Interviewer: The target is a bacterial DUF2283 domain-containing protein, with this sequence: MRLHVAQEADALYLRLDDSKIVESEEVSPGIVLDFNADNQVVGVEFLHLSRRTPSVETEKLVFETVPSVAAR

The starting design is an 85-residue minibinder: GLVDVDDAIRILKREAKKMNVKLKEAILKAAEKLEKEAKGKYMLYEEVLNKAKKYIEEAKKLSEEDKKEVEKIIALIKLHLDYQQ

Backbone model:
């Protein structure tokens, strides 16, 4: 899983796997889903990041995972 | 490294729809030329980017405003191809 942020493009792209994209759909303004041949989402693109309110901070990324419930 | 040319063609066609008529036609011609050359094939990352820009410039003399739009499109293509490096 890869997240790329490109300030030059004013966009970010989350790629879930490397399967080939065969179709795309803009599901709301500035949000595009990319699908493989099995109709699974493999890419999520956010466009026009600077136009959002509040604006998206792209120079900082906090990655956090929620721990699994411990079997105790 | 090698990248899937279809990803570049997809972005070109998507972004062309957002442009004025003359620039749209130029970008679609560039996408068509790439499609005829290499649809379903792999090409070097730098080669895809250079050809996308070159083929748009061959189809239309770009104003300064057009150049800004084309640079944004190239940046979006880069964003979508970087996973294949």
């Amino acid at each position: 899983m890869r997240l790329h942020v490109a300030q030059e493009a004013d966009a970010l792209y989350l790629r879930l796997d490397d399967s080939k994209i065969v179709e795309s759909e803009e599901v709301s303004p500035g949000i595009v889903l990319d699908f493989n041949a099995d109709n699974q989402v493999v890419g999520v693109e956010f466009l026009h990041l600077s136009r959002r309110t509040p604006s998206v901070e792209t120079e900082k990324l906090v990655f956090e995972t929620v721990p699994s419930v411990a079997a105790r | 490294g090698l990248v899937d040319v279809d990803d570049a063609i997809r972005i070109l066609k998507r972004e062309a729809k957002k442009m004025n008529v003359k620039l749209k036609e130029a970008i679609l011609k560039a996408a068509e030329k790439l499609e005829k050359e290499a649809k379903g094939k792999y090409m070097l990352y730098e080669e895809v980017l250079n050809k996308a820009k070159k083929y748009i410039e061959e189809a239309k003399k770009l104003s300064e405003e057009d150049k800004k739009e084309v640079e944004k499109i190239i940046a979006l293509i880069k964003l979508h191809l970087d996973y294949q490096q």

How does it sit on the target?

Designer: Every structure and outcome here is a model's prediction, not a measurement. The binder mainly uses its first and fourth helices. On helix 4, L79 nestles among target H4, A6, A11, L12 and Y13. A75 lies against target E8 and A9, L76 against target A9, and Y83 against target R15. H80 rests on target Y13 and hydrogen-bonds to target E45.

On helix 1, R14 forms a salt bridge with target E45, while R10 pairs with target D34 and leans on target I21. D6, together with D4 on the first strand, pairs with target K20.

Interviewer: Call the best design so far the parent. What do Y83→W and Q84→Y, on helix 4, do to it?

Designer: They make it more likely to bind, by the model, and this design becomes the parent. W83 keeps the contact with target R15, extends to target R2, D17 and D18, and makes a backbone hydrogen bond with that R2. Position 84, previously free, only grazes target R15. Elsewhere, D7 pairs with target R15 and R10 hydrogen-bonds to target S24. The broader tryptophan ring plausibly helps, though neither substitution appears alone.

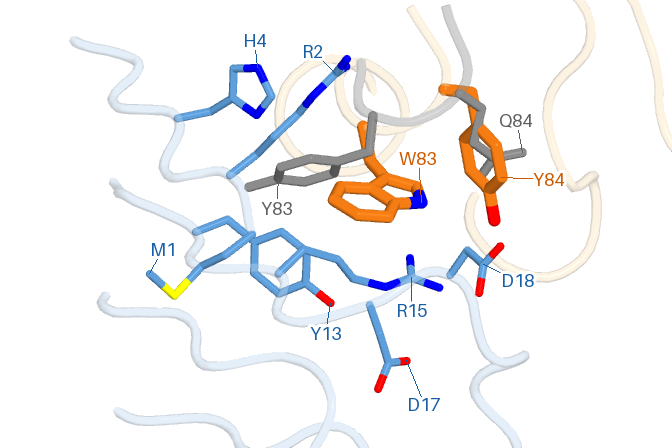
Y83→W and Q84→Y near target R2, R15, D17 and D18, with old side chains gray, new ones orange and target residues blue. These views use one predicted model apiece and draw its polar contacts as dashes; the text goes by what most predictions agree on, which may be fewer bonds.

Interviewer: What about R14→H with A75→S?

Designer: That pair is predicted to be very harmful. Histidine is shorter than arginine and mostly neutral, so it probably cannot keep the bridge to target E45. Serine adds a polar group where alanine meets target E8 and A9. The model cannot place this binder reliably, so the new contacts are unknown.

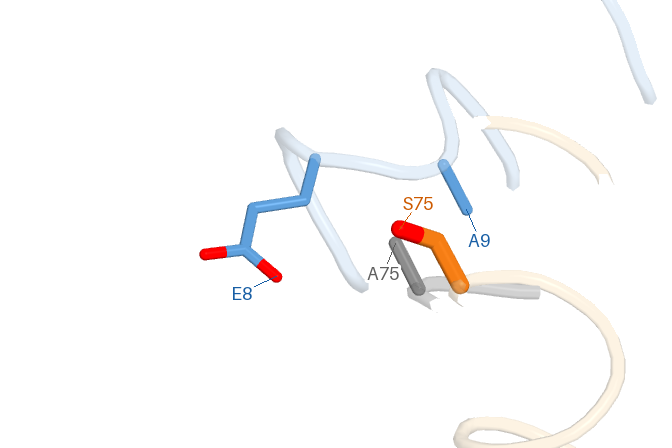
A75→S beside target E8 and A9.

Interviewer: And R14→Y, K18→L and Q85→I?

Designer: By the model, this design is far less likely to bind, and its position is uncertain. In the parent, K18 on helix 1 only brushes target L47, as the terminal Q85 does target R2. Removing the positive charge facing target E45 seems the likelier cause.

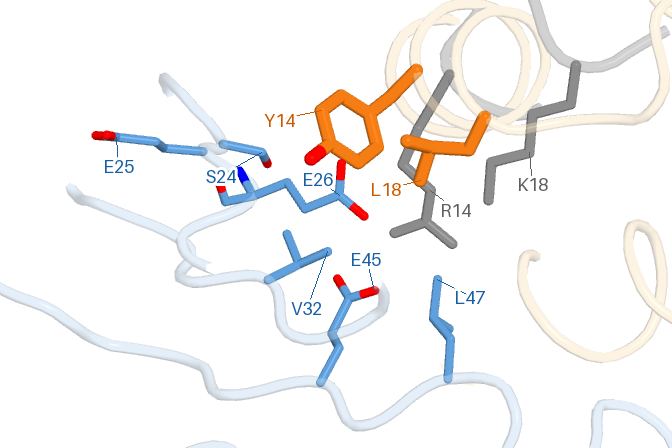
R14→Y and K18→L with target S24, E26, V32, E45 and L47.

Interviewer: How do K78→N and H80→N fare on helix 4?

Designer: They are predicted to be strongly harmful. Position 78 gives up a faint contact with target E8. N80 still touches target Y13 and hydrogen-bonds to target E45, but no longer packs against that glutamate, and D7 loses its bridge to target R15. The histidine ring may supply a fit that a hydrogen bond alone cannot.

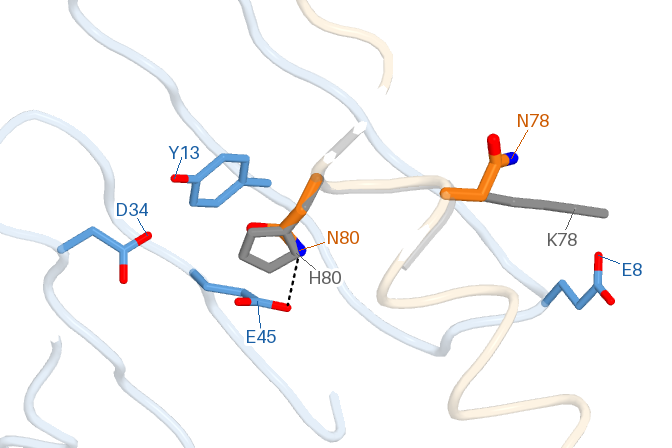
H80→N and K78→N with target E8, Y13, D34 and E45.

Interviewer: What happens with K61→P and D82→K?

Designer: The prediction is that they are helpful, and both carry forward. Loop position 61 stays off the target, position 82 lies against target H4 either way, and R10 loses its hydrogen bond to target S24. Proline might stiffen the loop, but the contacts do not explain the gain.

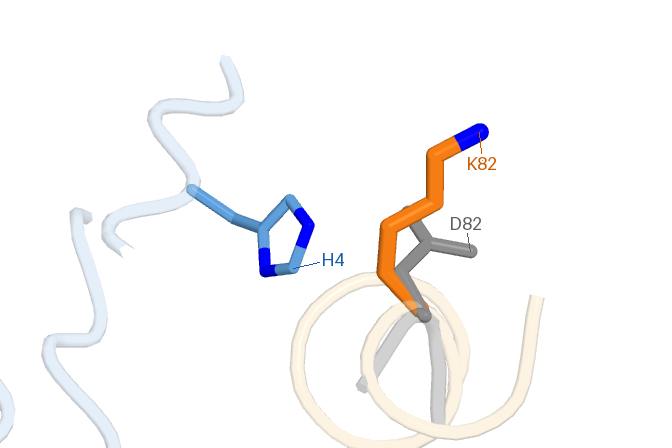
D82→K beside target H4.

Interviewer: From that parent, what about R14→N and K82→L?

Designer: Binding becomes much less likely, by the model. L82 keeps the contact with target H4, whereas N14 merely skims target S24 and has no bridge to target E45. L76 also moves from target A9 to target L47. A new salt bridge from K18 to target E26 apparently cannot compensate.

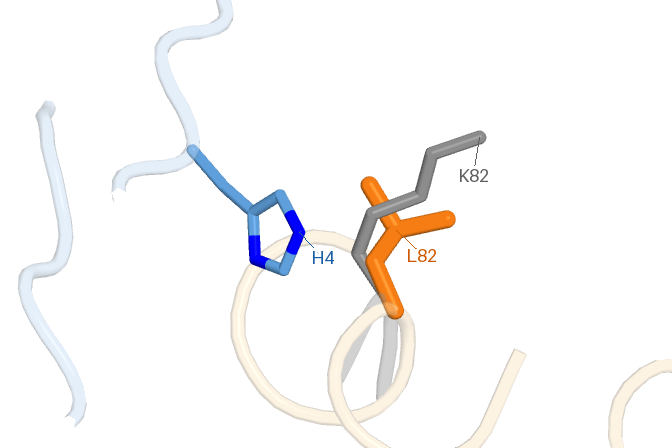
K82→L next to target H4.

Interviewer: Suppose the substitutions are D6→E and A75→R.

Designer: Together they are predicted to do considerable harm. E6 keeps the negative charge, yet the bridge to target K20 fades to a light touch. R75 still meets target E8 and A9, but L76 leaves target A9 and L79 leaves target A6. Both longer side chains may disturb a close fit.

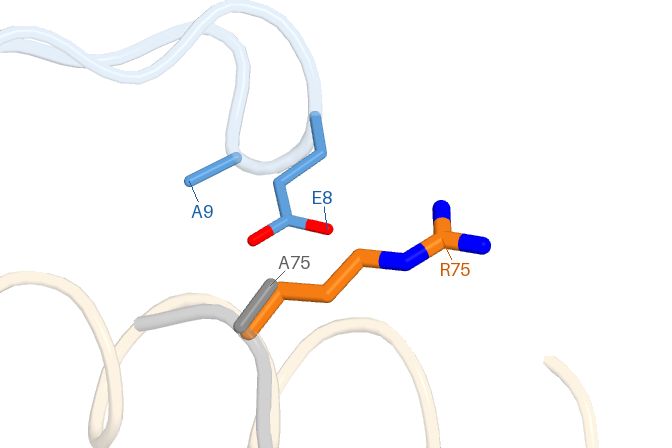
A75→R with target E8 and A9.

Interviewer: How about R10→L and R14→H, both on helix 1?

Designer: The model rates that design far less likely to bind and finds no dependable placement for it. In the parent, R10 lies on target I21 and R14 pairs with target E45. Leucine could suit an isoleucine neighbor, but losing both positive charges probably weakens the match to the acidic surface nearby.

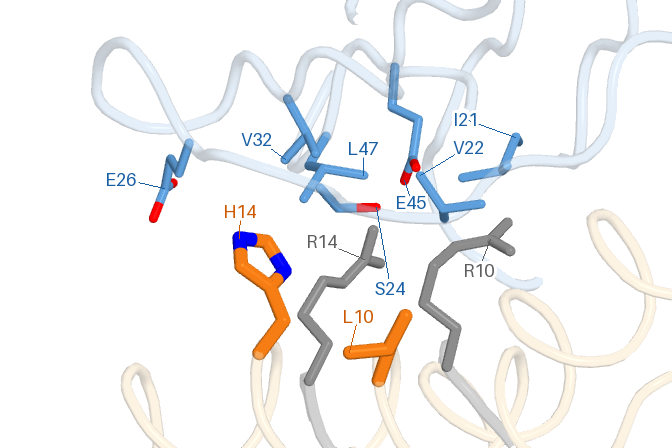
R10→L and R14→H with target I21, S24, V32 and E45.

Interviewer: What comes of R14→A, K82→R and Y84→L?

Designer: A very harmful change is predicted, with no trustworthy arrangement of the complex. Arginine preserves the charge at 82, beside target H4 in the parent, and Y84 has little contact with target R15 to lose. Suspicion falls on A14, which cannot form a salt bridge with target E45.

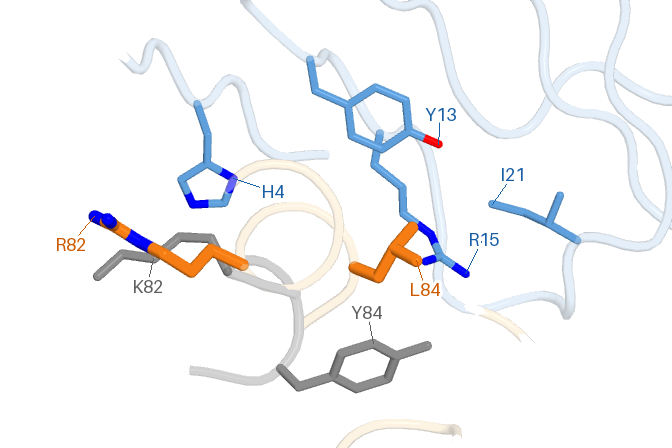
K82→R and Y84→L, laid onto the parent's pose, with target H4, Y13, R15 and I21.

Interviewer: And D6→R, K18→N and L79→Y?

Designer: This design is much less likely to bind, by the model, and its contacts are unresolved. Judging from the parent, R6 would face target K20 with a like charge, and tyrosine could crowd the site around target A6, A11 and Y13 that leucine fills. K18 has only its glancing contact with target L47 at stake.

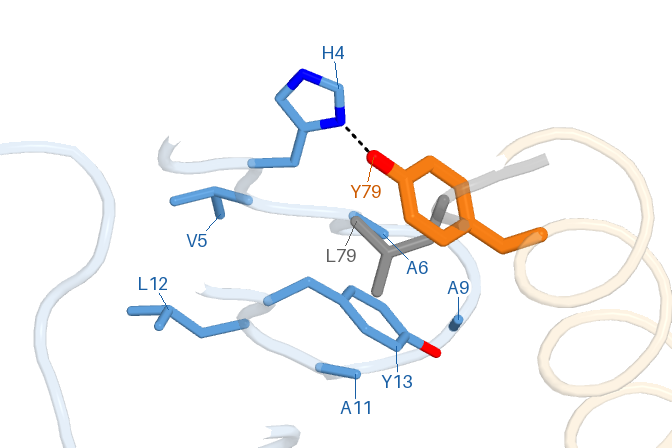
L79→Y among target H4, A6, A11, L12 and Y13.

Interviewer: What do R10→M, L76→F and H80→M give?

Designer: They are predicted to be highly harmful. The binder shifts, with position 10 moving from target I21 to target E23 and S24, and position 76 from target A9 to target L47. M80 still touches target Y13 and E45 but lacks histidine's hydrogen bond, and D6 and D7 lose their salt bridges. Nonpolar bulk seems a poor replacement for these polar pairings.

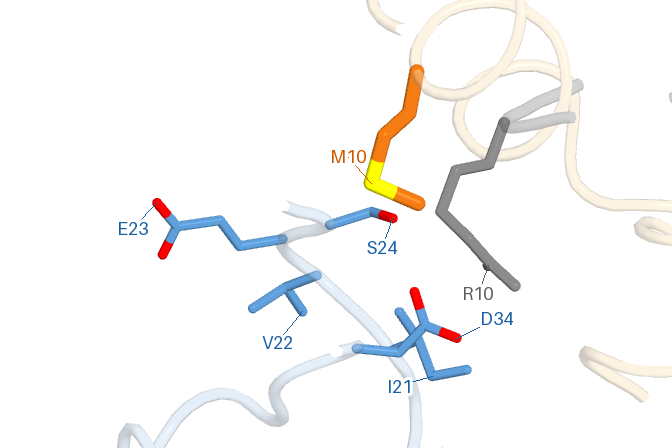
R10→M with target I21, E23, S24 and D34.

Interviewer: Take R14→V with K18→D.

Designer: By the model, the chance of binding falls sharply. V14 touches target S24 and V32 instead of pairing with target E45. D18 on the binder hydrogen-bonds to the backbone of target G30, but sits near target E26, where repulsion is likely. The binder moves, and the bridges from D6 and D7 to target K20 and R15 break.

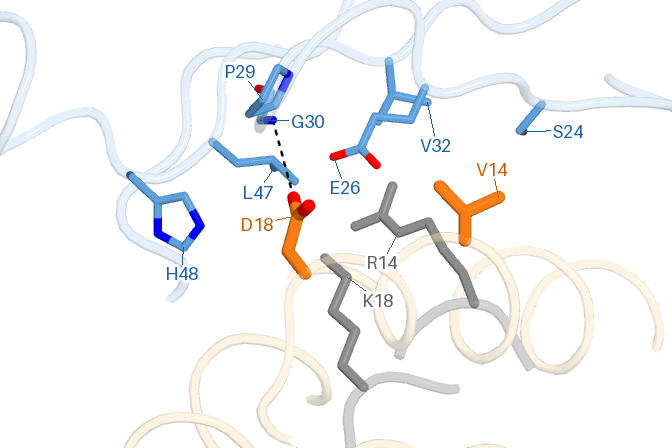
R14→V and K18→D with target S24, E26, G30 and V32.

Interviewer: What about R14→Y, K78→H and H80→R?

Designer: That combination is predicted to be severely harmful, leaving no clear binding position. It replaces R14, paired with target E45, and K78, which in this parent pairs with target E8. Arginine at 80 might have supplied a charge for target E45, but it does not rescue the design.

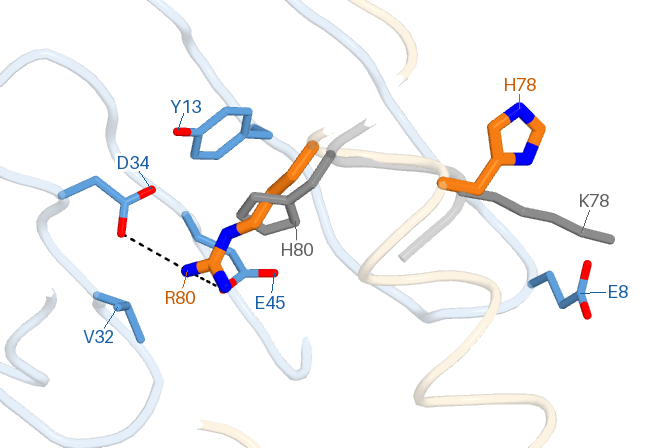
H80→R and K78→H with target E8, Y13, D34 and E45.

Interviewer: How do D4→R, K41→E and K82→A turn out?

Designer: The design is more likely to bind, by the model, and becomes the parent. R4 gives up aspartate's bridge to target K20 while still lying against it, and engages target D18 through a salt bridge and a hydrogen bond to its backbone. Loop residue 41, previously free, now pairs with target K20. A82 stays on target H4, and W83 adds a hydrogen bond to target D18. The charge reversals appear complementary, despite R4 sitting near the positive target R15.

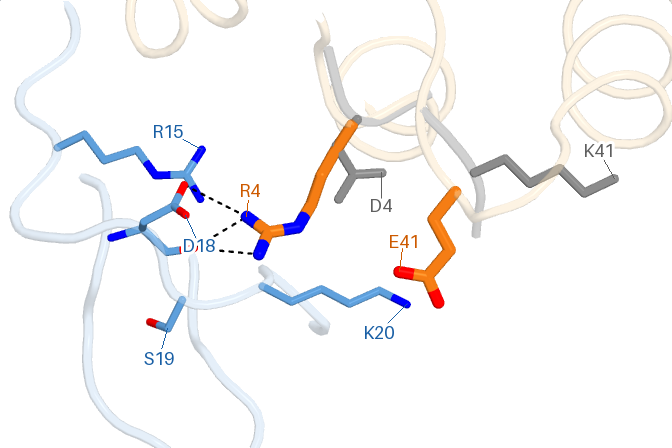
D4→R and K41→E with target R15, D18, S19 and K20.

Interviewer: From there, what about R4→M and D7→G?

Designer: They are predicted to be very harmful. Neither new residue holds onto the target, so the bridges to target D18 and R15 vanish. D6 and E41 also lose their pairing with target K20, and R10 with target D34. These bridges may support one another, and glycine may also loosen helix 1.

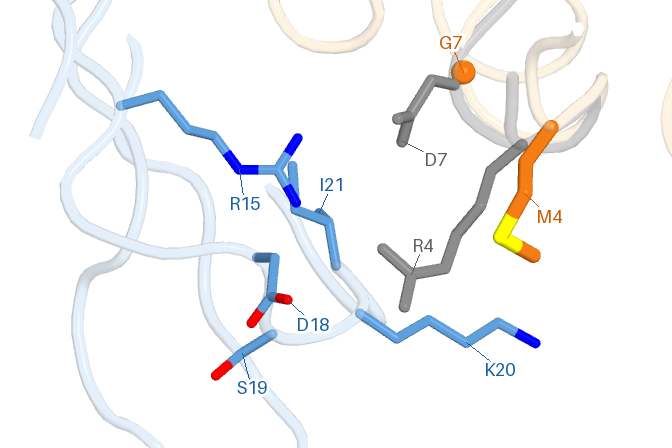
R4→M and D7→G with target R15, D18, K20 and I21.

Interviewer: And R4→Q, A82→K and Y84→F?

Designer: The model makes this design far less likely to bind. Q4 loses arginine's hold on target D18 and K20, and F84 loses tyrosine's faint contacts. K82 leaves target H4 for target R2 and D18, while W83 loses its contact with target D17 and its hydrogen bond to target D18. An earlier parent carries K82, so lysine there is not unsuitable in every setting.

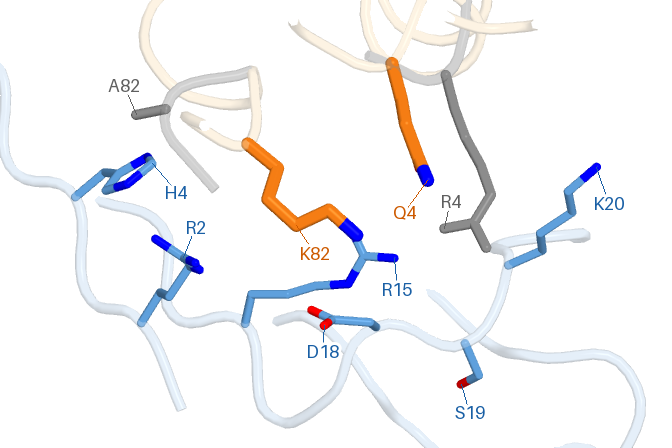
R4→Q and A82→K with target R2, H4, D18 and K20.

Interviewer: What is the effect of R4→E with I9→L?

Designer: It is predicted to be harmful, though less severely. E4 only grazes target K20, and both it and W83 lack the parent's bonds to target D18, as might be expected when an acid replaces that aspartate's positive partner. Position 9, on helix 1, stays off the target either way.

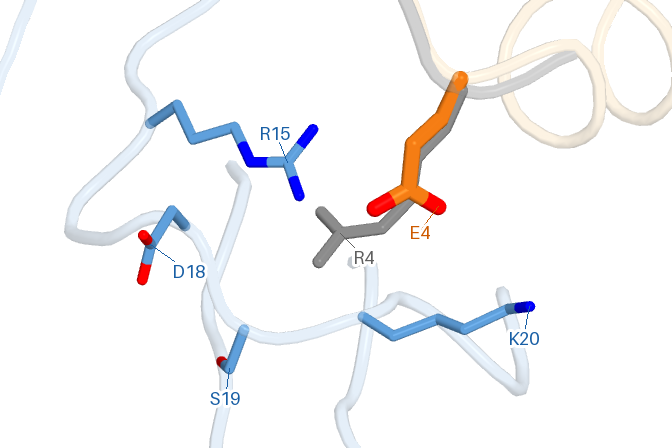
R4→E with target R15, D18, S19 and K20.

Interviewer: Which design is best overall?

Designer: The one carrying D4→R, K41→E, K61→P, D82→A, Y83→W and Q84→Y. By the model, it is far more likely to bind than the start, and its interface is predicted with confidence.

Its sequence is: GLVRVDDAIRILKREAKKMNVKLKEAILKAAEKLEKEAKGEYMLYEEVLNKAKKYIEEAKPLSEEDKKEVEKIIALIKLHLAWYQ

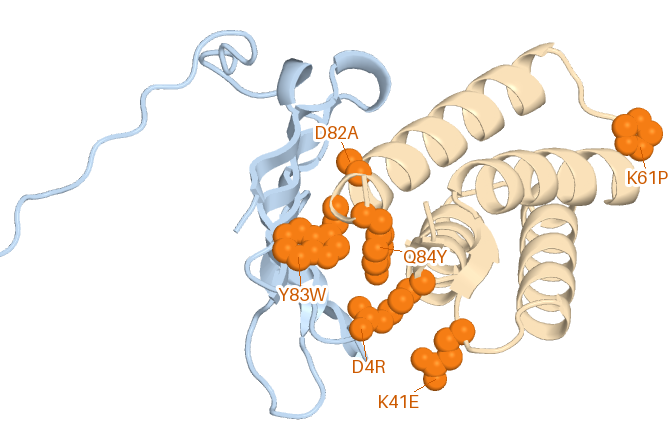
The final complex, with the target pale blue, the binder pale orange and side chains that differ from the start as orange spheres.

Interviewer: So what does this target want from a binder?

Designer: The substitutions come in groups, so individual roles are inferences. Along helix 4, the predictions favor a close fit: a small residue at 75 and leucine at 76 against target A9, leucine at 79 among target A6, A11 and Y13, and histidine at 80 to both pack and hydrogen-bond at target E45. They also favor a broad aromatic at 83, spanning target R2, R15, D17 and D18. Position 82 accepts more variety.

Beside that helix, they favor matched charges: arginines at 4, 10 and 14 for target D18, D34 and E45 respectively, an acid at 7 for target R15, and acids at 6 and 41 for target K20. Above all, they argue against replacing R14, since every design without it is predicted to be far less likely to bind. They also disfavor extra bulk at 75, 76 or 79, and trading salt bridges for nonpolar contact.